# Tuning a nanobody against a GDSL-family protein

The starting design is a 120-residue nanobody that sits with all three CDR loops on an acidic, partly aromatic patch of its target, a lipolytic G-D-S-L family protein from Cyclobacterium. Nothing here is measured: structures and outcomes are all computed.

Target sequence: MRSLLLGLILVIVSCETSEKPLPSQRILVIGNSITIHPPDSSIGWNANWGMAASGPDQDYFSLLKADLQKHTAELDMIRENVYPFERGFETIDYDQYEHLKVFQADIIIIRLGENIQDEEIANWNLAEALEEFAFYLGREDTKYIVTTTFWPRPLVNEQLIHVANKNLWKVVDISDLGSDPDNMAIGKFENQAVASHPNDQGMKGISAALARAVRDLE

Starting design: EVQLLESGGGEVQPGGSLRLSCAASGFTFSNAVMSWYRQAPGKQREWVSVILRRGRAKYAESVKGRFTISRDNAKNTLYLQMSSLRAEDTAVYYCARLFKGLDGKNYVSWGQGTLVTVKP

Computed backbone of the complex, before any changes:
């Protein structure tokens, strides 16, 4: 009576999920300090990854890349800090971002907004500016994912949701993550702005939400 | 090399009209945000108007309803149609390209300017 040891056949069930490789994907992530920030000793940030992850493999970009790599035959992912867009979205210099356009992303993840000033929204149209910039960076068949802000930015989020709804872009709401101090690097940095950035737990939450959104696009 | 060359300045009577042109080269004009500034004798340079990539425009309060900014992306040319001109409009008018650099700072590329004189 050793046919129950043929439960080794259950191991074969796990192999069926890998018989056909997933299609190649090119993913561009545009964001701010949460996406990538260079070293700045004046604020106590001595790294070159997503602030405030503890290591280069712990930010949401790296976690997302590692997760998607398990299921994608060829994955090419790049990120860019587009803080100039956040502080001057009507006057951003598209010519300085041509390298992102020639990347020819299949998916563009828009994870930004925390540094956009309310005065700029009152004077200009963020939704139109973001739409224009996103379509400059992408192709006609590029798919878009837009997150809400990690910290509360209701006027910004209204515009982000508006442009996403207008264009049928996927919306990922991460605002609940930023309402929980356990998702922040509190007590790990003297600079309070740095300390309020996502810690490893917050980064994992952002990555998990984005991974679901990417799979929903198919 | 960025080059902005203004033309169309001259002398005009109060209430008259002028059209300024700015020929642009050395950058992708259709991707640029373009603007007019002016500098009256003895005064600081001041903003007059801006036109966005899609053609949306904004104006200084002092020129609203009298000045119209426009662009022709096929000709790489910026325009300023000025009407109902007043003595206080006398200035050197500058074509400008506005951009936010990768360092997050504001930059302006300037033309050499064209003089508009509205006679008293």
């Amino acid at each position: 009576m050793r046919s129950l040891l043929l439960g080794l056949i259950l191991v074969i069930v796990s192999c069926e999920t890998s018989e056909k490789p997933l299609p190649s994907q090119r993913i561009l992530v545009i964001g701010n300090s949460i996406t990538i920030h260079p070293p700045d000793s004046s604020i106590g940030w001595n790294a070159n990854w997503g602030m405030a992850a503890s290591g280069p493999d712990q930010d949401y970009f790296s976690l997302l890349k590692a997760d998607l790599q398990k299921h994608t035959a060829e994955l090419d992912m790049i990120r860019e800090n587009v803080y100039p867009f956040e502080r001057g979205f009507e006057t951003i210099d598209y010519d300085q971002y041509e390298h992102l356009k020639v990347f020819q992303a299949d998916i563009i993840i828009i994870r930004l907004g925390e540094n956009i000033q309310d005065e700029e929204i009152a004077n200009w149209n963020l939704a139109e500016a973001l739409e224009e910039f996103a379509f400059y960076l992408g192709r006609e068949d590029t798919k878009y994912i837009v997150t809400t802000t990690f910290w509360p930015r209701p006027l910004v989020n209204e515009q982000l949701i508006h442009v996403a709804n207008k264009n049928l872009w996927k919306v990922v709401d991460i605002s609940d993550l930023g309402s929980d101090p356990d998702n922040m690097a509190i007590g790990k940095f003297e600079n309070q702005a740095v300390a309020s950035h996502p810690n490893d737990q917050g980064m994992k939450g952002i990555s998990a939400a984005l991974a679901r959104a990417v799979r929903d696009l198919e | 090399e960025v080059q902005l060359l203004e033309s169309g300045g001259g002398e005009v009577q109060p209430g008259g009209s002028l059209r300024l042109s700015c020929a642009a080269s050395g950058f992708t004009f259709s991707n640029a945000v373009m603007s007019w500034y002016r500098q009256a004798p003895g005064k600081q340079r001041e903003w007059v108007s801006v036109i966005l990539r899609r053609g949306r425009a904004k104006y200084a309060e002092s020129v609203k309803g009298r000045f119209t900014i426009s662009r022709d992306n096929a000709k790489n040319t910026l325009y300023l149609q000025m009407s109902s001109l007043r003595a206080e409009d006398t200035a050197v008018y500058y074509c400008a390209r506005l951009f936010k650099g990768l360092d997050g700072k504001n930059y302006v590329s300037w033309g050499q300017g064209t003089l508009v004189t509205v006679k008293p």

Numbering runs sequentially along each chain, following no antibody scheme. CDR1 meets target Tyr94 and Asp95, CDR2 reaches Glu90, Trp124 and Glu132, and CDR3 lies along the stretch from Pro84 to Tyr97. Each step alters the template, meaning the best design so far.

## Step 1: lysine 58 to tyrosine, lysine 100 to arginine, lysine 105 to glycine

What's the verdict on these replacements?

Result: Unfavourable, with much weaker predicted binding.

In the template, Lys58 hydrogen-bonds to the target's Asn123 backbone and rests on Trp124, while Lys100 bonds to the backbone of target Arg87 and Thr91. Lys105 has no lasting contact. The variant cannot be placed reliably, so its contacts are unknown.

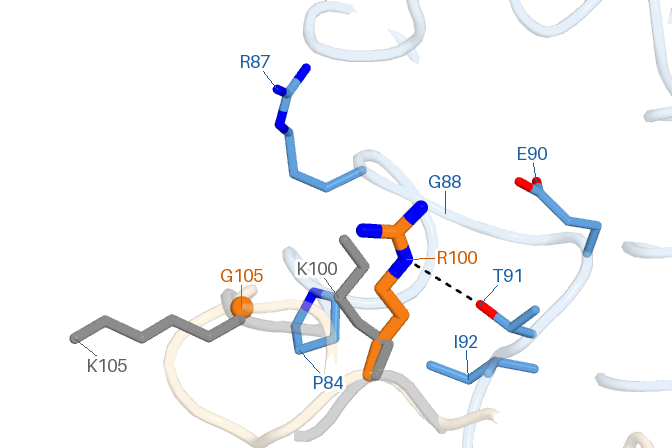
Lysine 100 to arginine and lysine 105 to glycine, with old side chains gray, new ones orange and target residues, including Arg87 and Thr91, blue. The close-ups each come from a single predicted structure, whose polar contacts are dashed; a bond that most other predictions lack is treated as absent in the text.

## Step 2: glycine 101 to arginine, valine 108 to leucine

Does this variant gain or lose affinity?

Result: It loses a great deal of predicted affinity.

Binder Gly101 only grazes target Pro84 and Gln96, and Val108 has no steady partner. With no dependable pose for the variant, the contacts leave the loss unexplained.

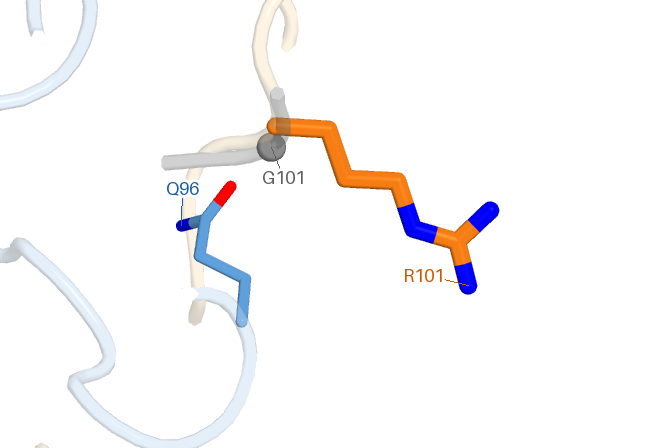
Glycine 101 to arginine, with target Gln96.

## Step 3: asparagine 31 to tyrosine, arginine 53 to methionine, glycine 101 to methionine

Is this combination bad news for binding?

Result: Yes, the prediction is very bad news.

Binder Asn31 hydrogen-bonds to target Asp95. Binder Arg53 bonds to the target backbone at Glu90 and Ile92 and forms a salt bridge with Glu132. Methionine can do neither, which may help explain why no clear pose emerges.

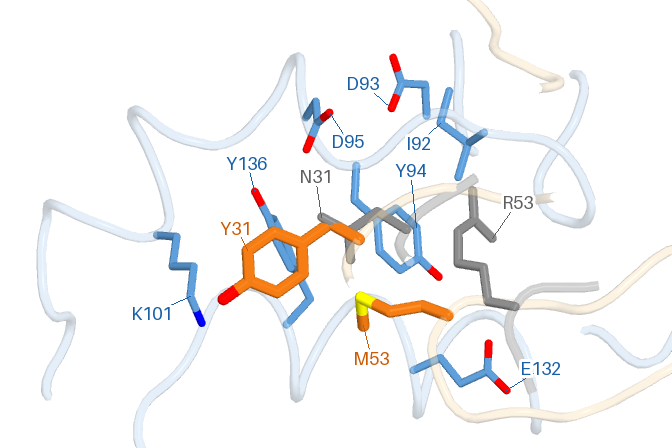
Arginine 53 to methionine and asparagine 31 to tyrosine, with target Tyr94, Asp95 and Glu132.

## Step 4: lysine 58 to threonine, phenylalanine 99 to leucine

Would you expect these to loosen the binder's hold?

Result: Yes, the modelled hold loosens sharply.

The template's Lys58 lies against target Trp124, and its Phe99 against Asp93. Smaller side chains may fall short of these partners, though the variant's placement is uncertain.

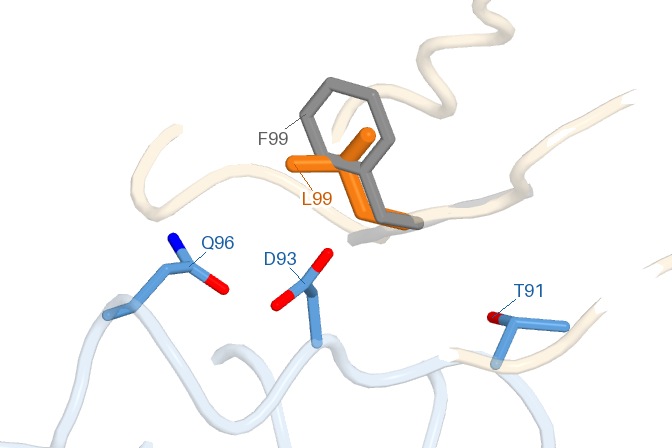
Phenylalanine 99 to leucine, with target Thr91, Asp93 and Gln96.

## Step 5: arginine 54 to asparagine, lysine 100 to alanine

What's the verdict on this pair?

Result: Unfavourable, with weaker computed binding.

Binder Arg54 forms a salt bridge with target Glu132, and binder Lys100 leans on Pro84. Removing two positive charges plausibly suits this acidic site poorly, but no trustworthy pose confirms it.

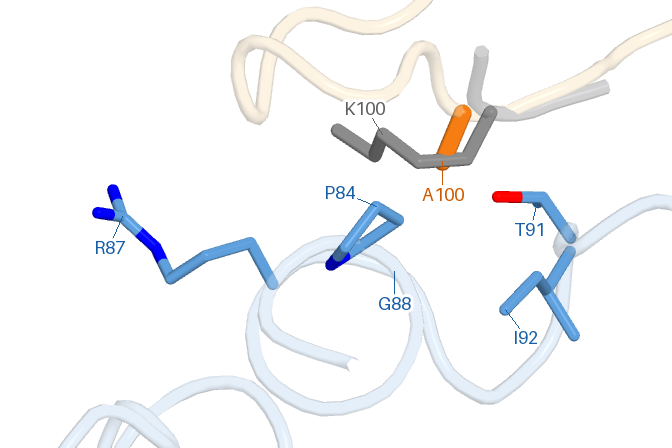
Lysine 100 to alanine, with target Pro84, Arg87 and Thr91.

## Step 6: threonine 28 to tyrosine, lysine 58 to leucine, phenylalanine 99 to histidine

Is affinity gained or lost here?

Result: Predicted affinity falls steeply.

Binder Thr28 holds target Asp95 through both backbone and side chain, a fit that bulky tyrosine may spoil. Leucine cannot supply lysine's bond to target Asn123, and histidine changes the ring beside Asp93. The new pose is unresolved.

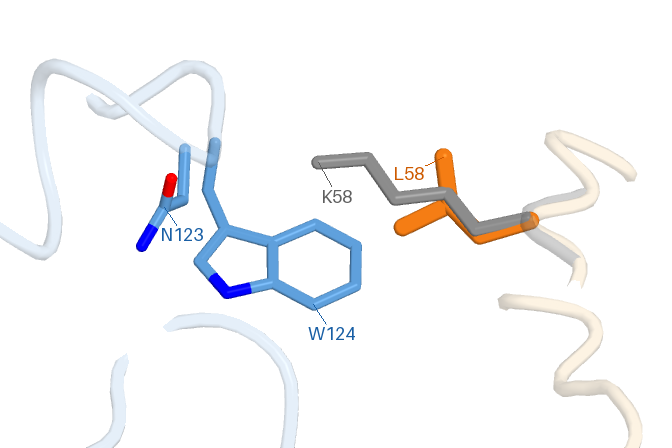
Lysine 58 to leucine, overlaid on the template's pose, with target Asn123 and Trp124.

## Step 7: leucine 98 to glycine, glycine 101 to arginine, leucine 102 to arginine

Are these replacements bad news for binding?

Result: No, they are very good news: predicted binding improves greatly, and this variant becomes the template.

The pose shifts. Where glycine only brushed the target, Arg101 forms a salt bridge with Glu120, rests on Gly88 and hydrogen-bonds to Thr91 and the Arg87 backbone. Binder Arg102 gives up leucine's contacts with target Gln96 and Tyr97, and Gly98 loses a faint touch on Thr91.

Elsewhere, binder Arg56 gains a salt bridge to target Glu90, Arg97 gains one to Asp95, and Asn31 adds a backbone bond to Tyr94. Binder Arg54 loses its bridge to Glu132, Phe99 leaves Asp93, and Lys100 leaves Pro84. Since Arg101 also appears in step 2, any benefit probably depends on the surrounding loop.

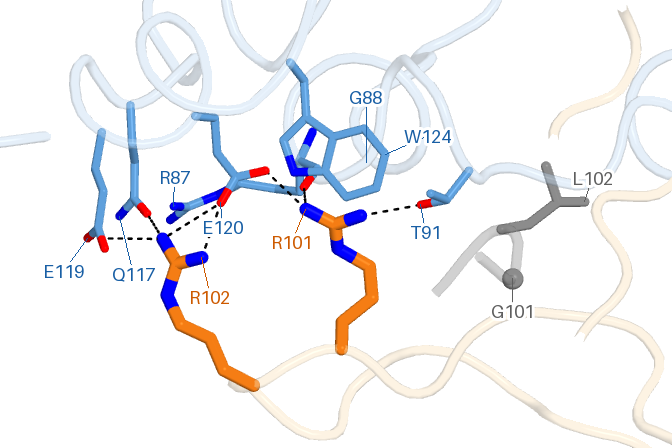
Glycine 101 to arginine and leucine 102 to arginine, with the old binder overlaid on the new pose near target Arg87, Thr91 and Glu120.

## Step 8: tyrosine 107 to isoleucine, valine 108 to leucine

Would you expect this pair to loosen the hold?

Result: No, the predicted hold tightens, and both replacements join the template.

Binder position 107 has no steady contact before or after. Leu108, longer than valine, now reaches target Asp93. That packing may help, but it is not tested alone, and the same leucine is part of the loss in step 2.

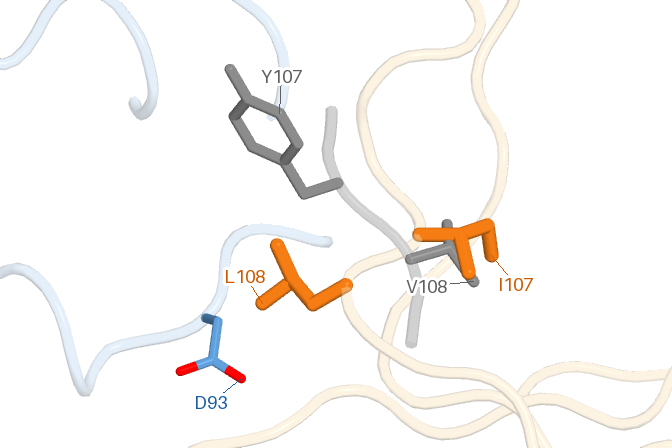
Valine 108 to leucine and tyrosine 107 to isoleucine, with target Asp93.

## Step 9: leucine 52 to glutamate, arginine 54 to tyrosine

What's the verdict on these CDR2 replacements?

Result: Unfavourable, with far weaker modelled binding.

Binder Leu52 nestles against target Glu90 and Trp124, and Arg54 against Glu132. No reliable pose is found, perhaps because adding an acid and removing a base invites repulsion from those glutamates.

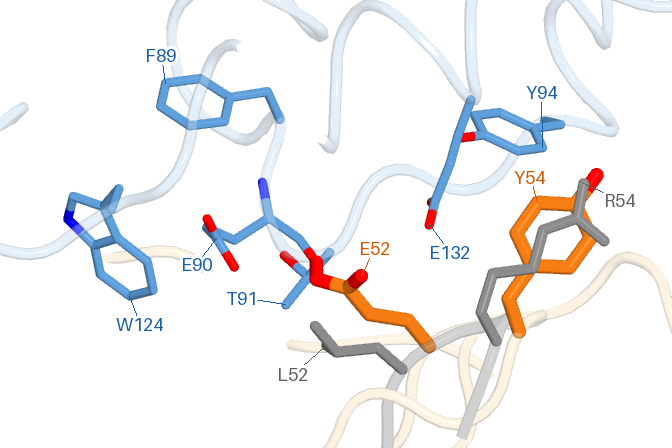
Leucine 52 to glutamate and arginine 54 to tyrosine, with target Glu90, Trp124 and Glu132.

## Step 10: phenylalanine 27 to glutamate, leucine 52 to glutamate

Does the binder gain or lose affinity?

Result: It is predicted to lose heavily.

Binder Phe27 only skims target Asp95, but both new glutamates would lie near target acids. Placement is again uncertain. Repulsion at position 52 fits both this step and step 9, though neither isolates it.

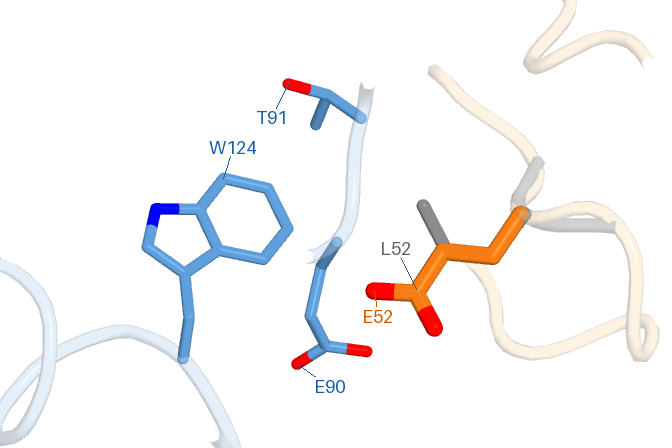
Leucine 52 to glutamate, overlaid on the template's pose, with target Glu90, Thr91 and Trp124.

## Step 11: asparagine 31 to aspartate, lysine 58 to valine, arginine 97 to serine

Is this trio bad news?

Result: Yes, computed binding is much weaker.

Serine cannot keep binder Arg97's salt bridges to target Asp93 and Asp95, and aspartate puts a negative charge where Asn31 bonds to Asp95. Valine removes another positive charge. Charge mismatch is a likely cause, though the variant has no convincing pose.

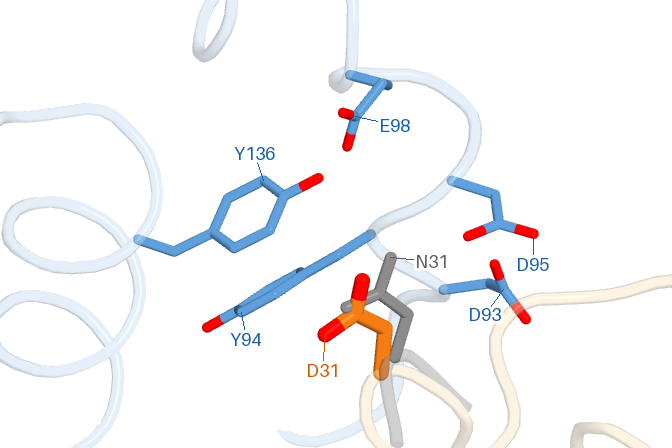
Asparagine 31 to aspartate, overlaid on the template's pose, with target Tyr94 and Asp95.

## Step 12: threonine 28 to histidine, asparagine 31 to tyrosine, arginine 101 to leucine

Would you expect a looser hold?

Result: Yes, it is far looser in the prediction.

Binder positions 28 and 31 lose their hydrogen bonds to target Asp95, although Tyr31 packs against Tyr94 and Tyr136. The template's Arg101 engages target Gly88, Thr91, Glu120 and Trp124, whereas Leu101 makes only glancing contact. Aromatic packing apparently cannot repay these losses.

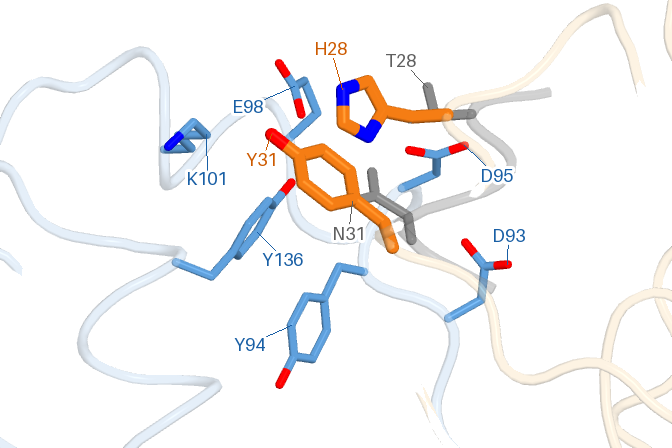
Asparagine 31 to tyrosine and threonine 28 to histidine, with target Tyr94, Asp95 and Tyr136.

## Step 13: threonine 28 to alanine, arginine 101 to leucine

What's the verdict here?

Result: Unfavourable, with a large drop in predicted binding.

Binder Ala28 hardly meets target Asp95, and Leu101 again lacks the bonds to Thr91 and Glu120. Losing these polar anchors seems costly even with binder Asn31 intact.

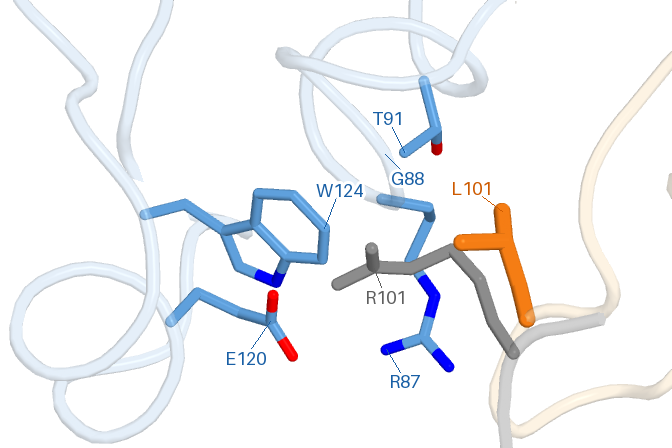
Arginine 101 to leucine, with target Thr91, Glu120 and Trp124.

## Step 14: valine 33 to threonine, arginine 101 to tyrosine

Does affinity rise or fall?

Result: Computed affinity falls a long way.

Binder Thr33 keeps valine's packing on target Thr91 and adds a bond to its backbone, while Arg53 gains one to Tyr94. Binder Tyr101 lies against target Arg87 and Gly88 but loses arginine's links to Thr91, Glu120 and Trp124, which probably outweighs the gains.

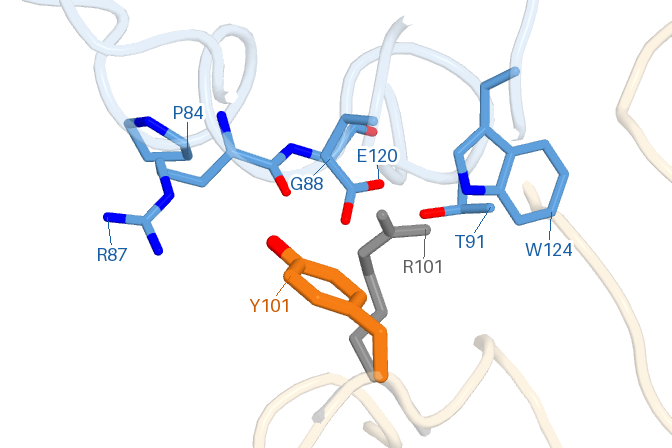
Arginine 101 to tyrosine, with target Arg87, Gly88 and Glu120.

## Step 15: lysine 58 to isoleucine, arginine 97 to tyrosine

Is this pair bad news for the binder?

Result: Yes, it is expected to bind much more weakly.

Binder Ile58 still touches target Trp124 but drops the Asn123 bond. Tyr97 trades the salt bridges to target Asp93 and Asp95 for packing and a hydrogen bond with Asp93. Binder Asn31 also loses its backbone bond to Tyr94, and Arg53 its packing on Glu132. Neutral contacts seem poor substitutes for charged ones.

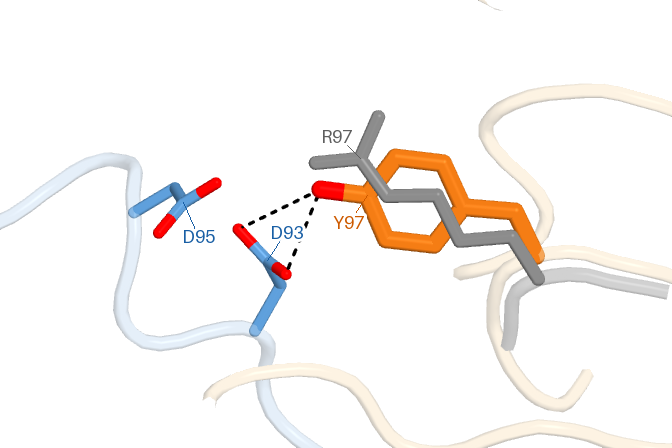
Arginine 97 to tyrosine, with target Asp93 and Asp95.

## Step 16: lysine 58 to isoleucine, arginine 97 to alanine

Would you expect these to loosen the grip?

Result: Yes, the modelled grip loosens greatly.

Alanine offers no charge to target Asp93 and Asp95, and isoleucine no side-chain bond to Asn123. The pose is undetermined, but the loss fits the explanation in step 15.

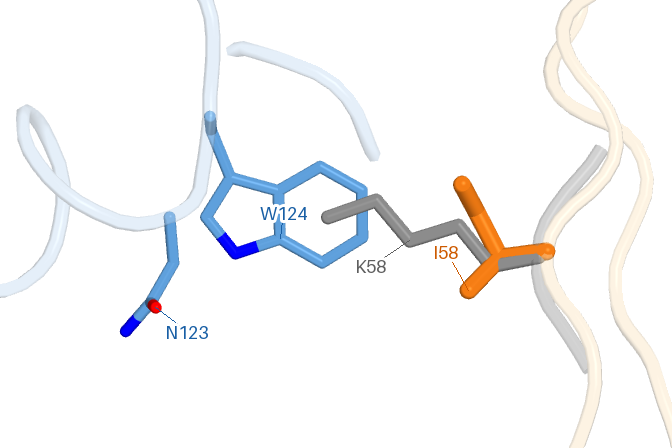
Lysine 58 to isoleucine, overlaid on the template's pose, with target Asn123 and Trp124.

## The resulting design

The best design is the step 8 variant, carrying Gly98, Arg101, Arg102, Ile107 and Leu108. It is predicted to bind far better than the start, with moderate confidence in its interface.

Final design: EVQLLESGGGEVQPGGSLRLSCAASGFTFSNAVMSWYRQAPGKQREWVSVILRRGRAKYAESVKGRFTISRDNAKNTLYLQMSSLRAEDTAVYYCARGFKRRDGKNILSWGQGTLVTVKP

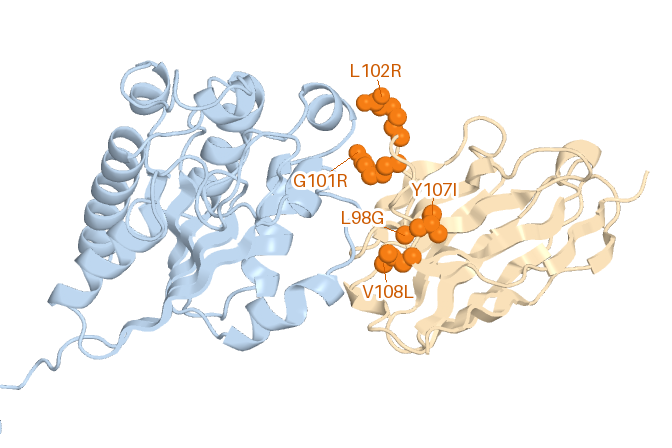
The whole final complex, with the target pale blue, the binder pale orange and side chains that differ from the start as orange spheres.

## What this target wants

The predictions favour long, positively charged side chains facing the target's acids: binder Arg53 at Glu132, Arg56 at Glu90, Arg97 at Asp93 and Asp95, and Arg101 at Glu120. Arg101 is favoured only in the company of Gly98 and Arg102.

They also favour small hydrogen-bonding residues, binder Thr28 and Asn31, beside target Asp95, and Lys58 reaching the Asn123 backbone. Nonpolar packing completes the interface, with binder Val33 and Phe99 on target Thr91, Leu52 and Phe99 on Trp124, and Leu108 on Asp93.

They disfavour adding acids near this patch, stripping positive charges from the interface, and putting bulky rings at binder positions 28 and 31. Because every step combines replacements, each single-position preference remains an inference.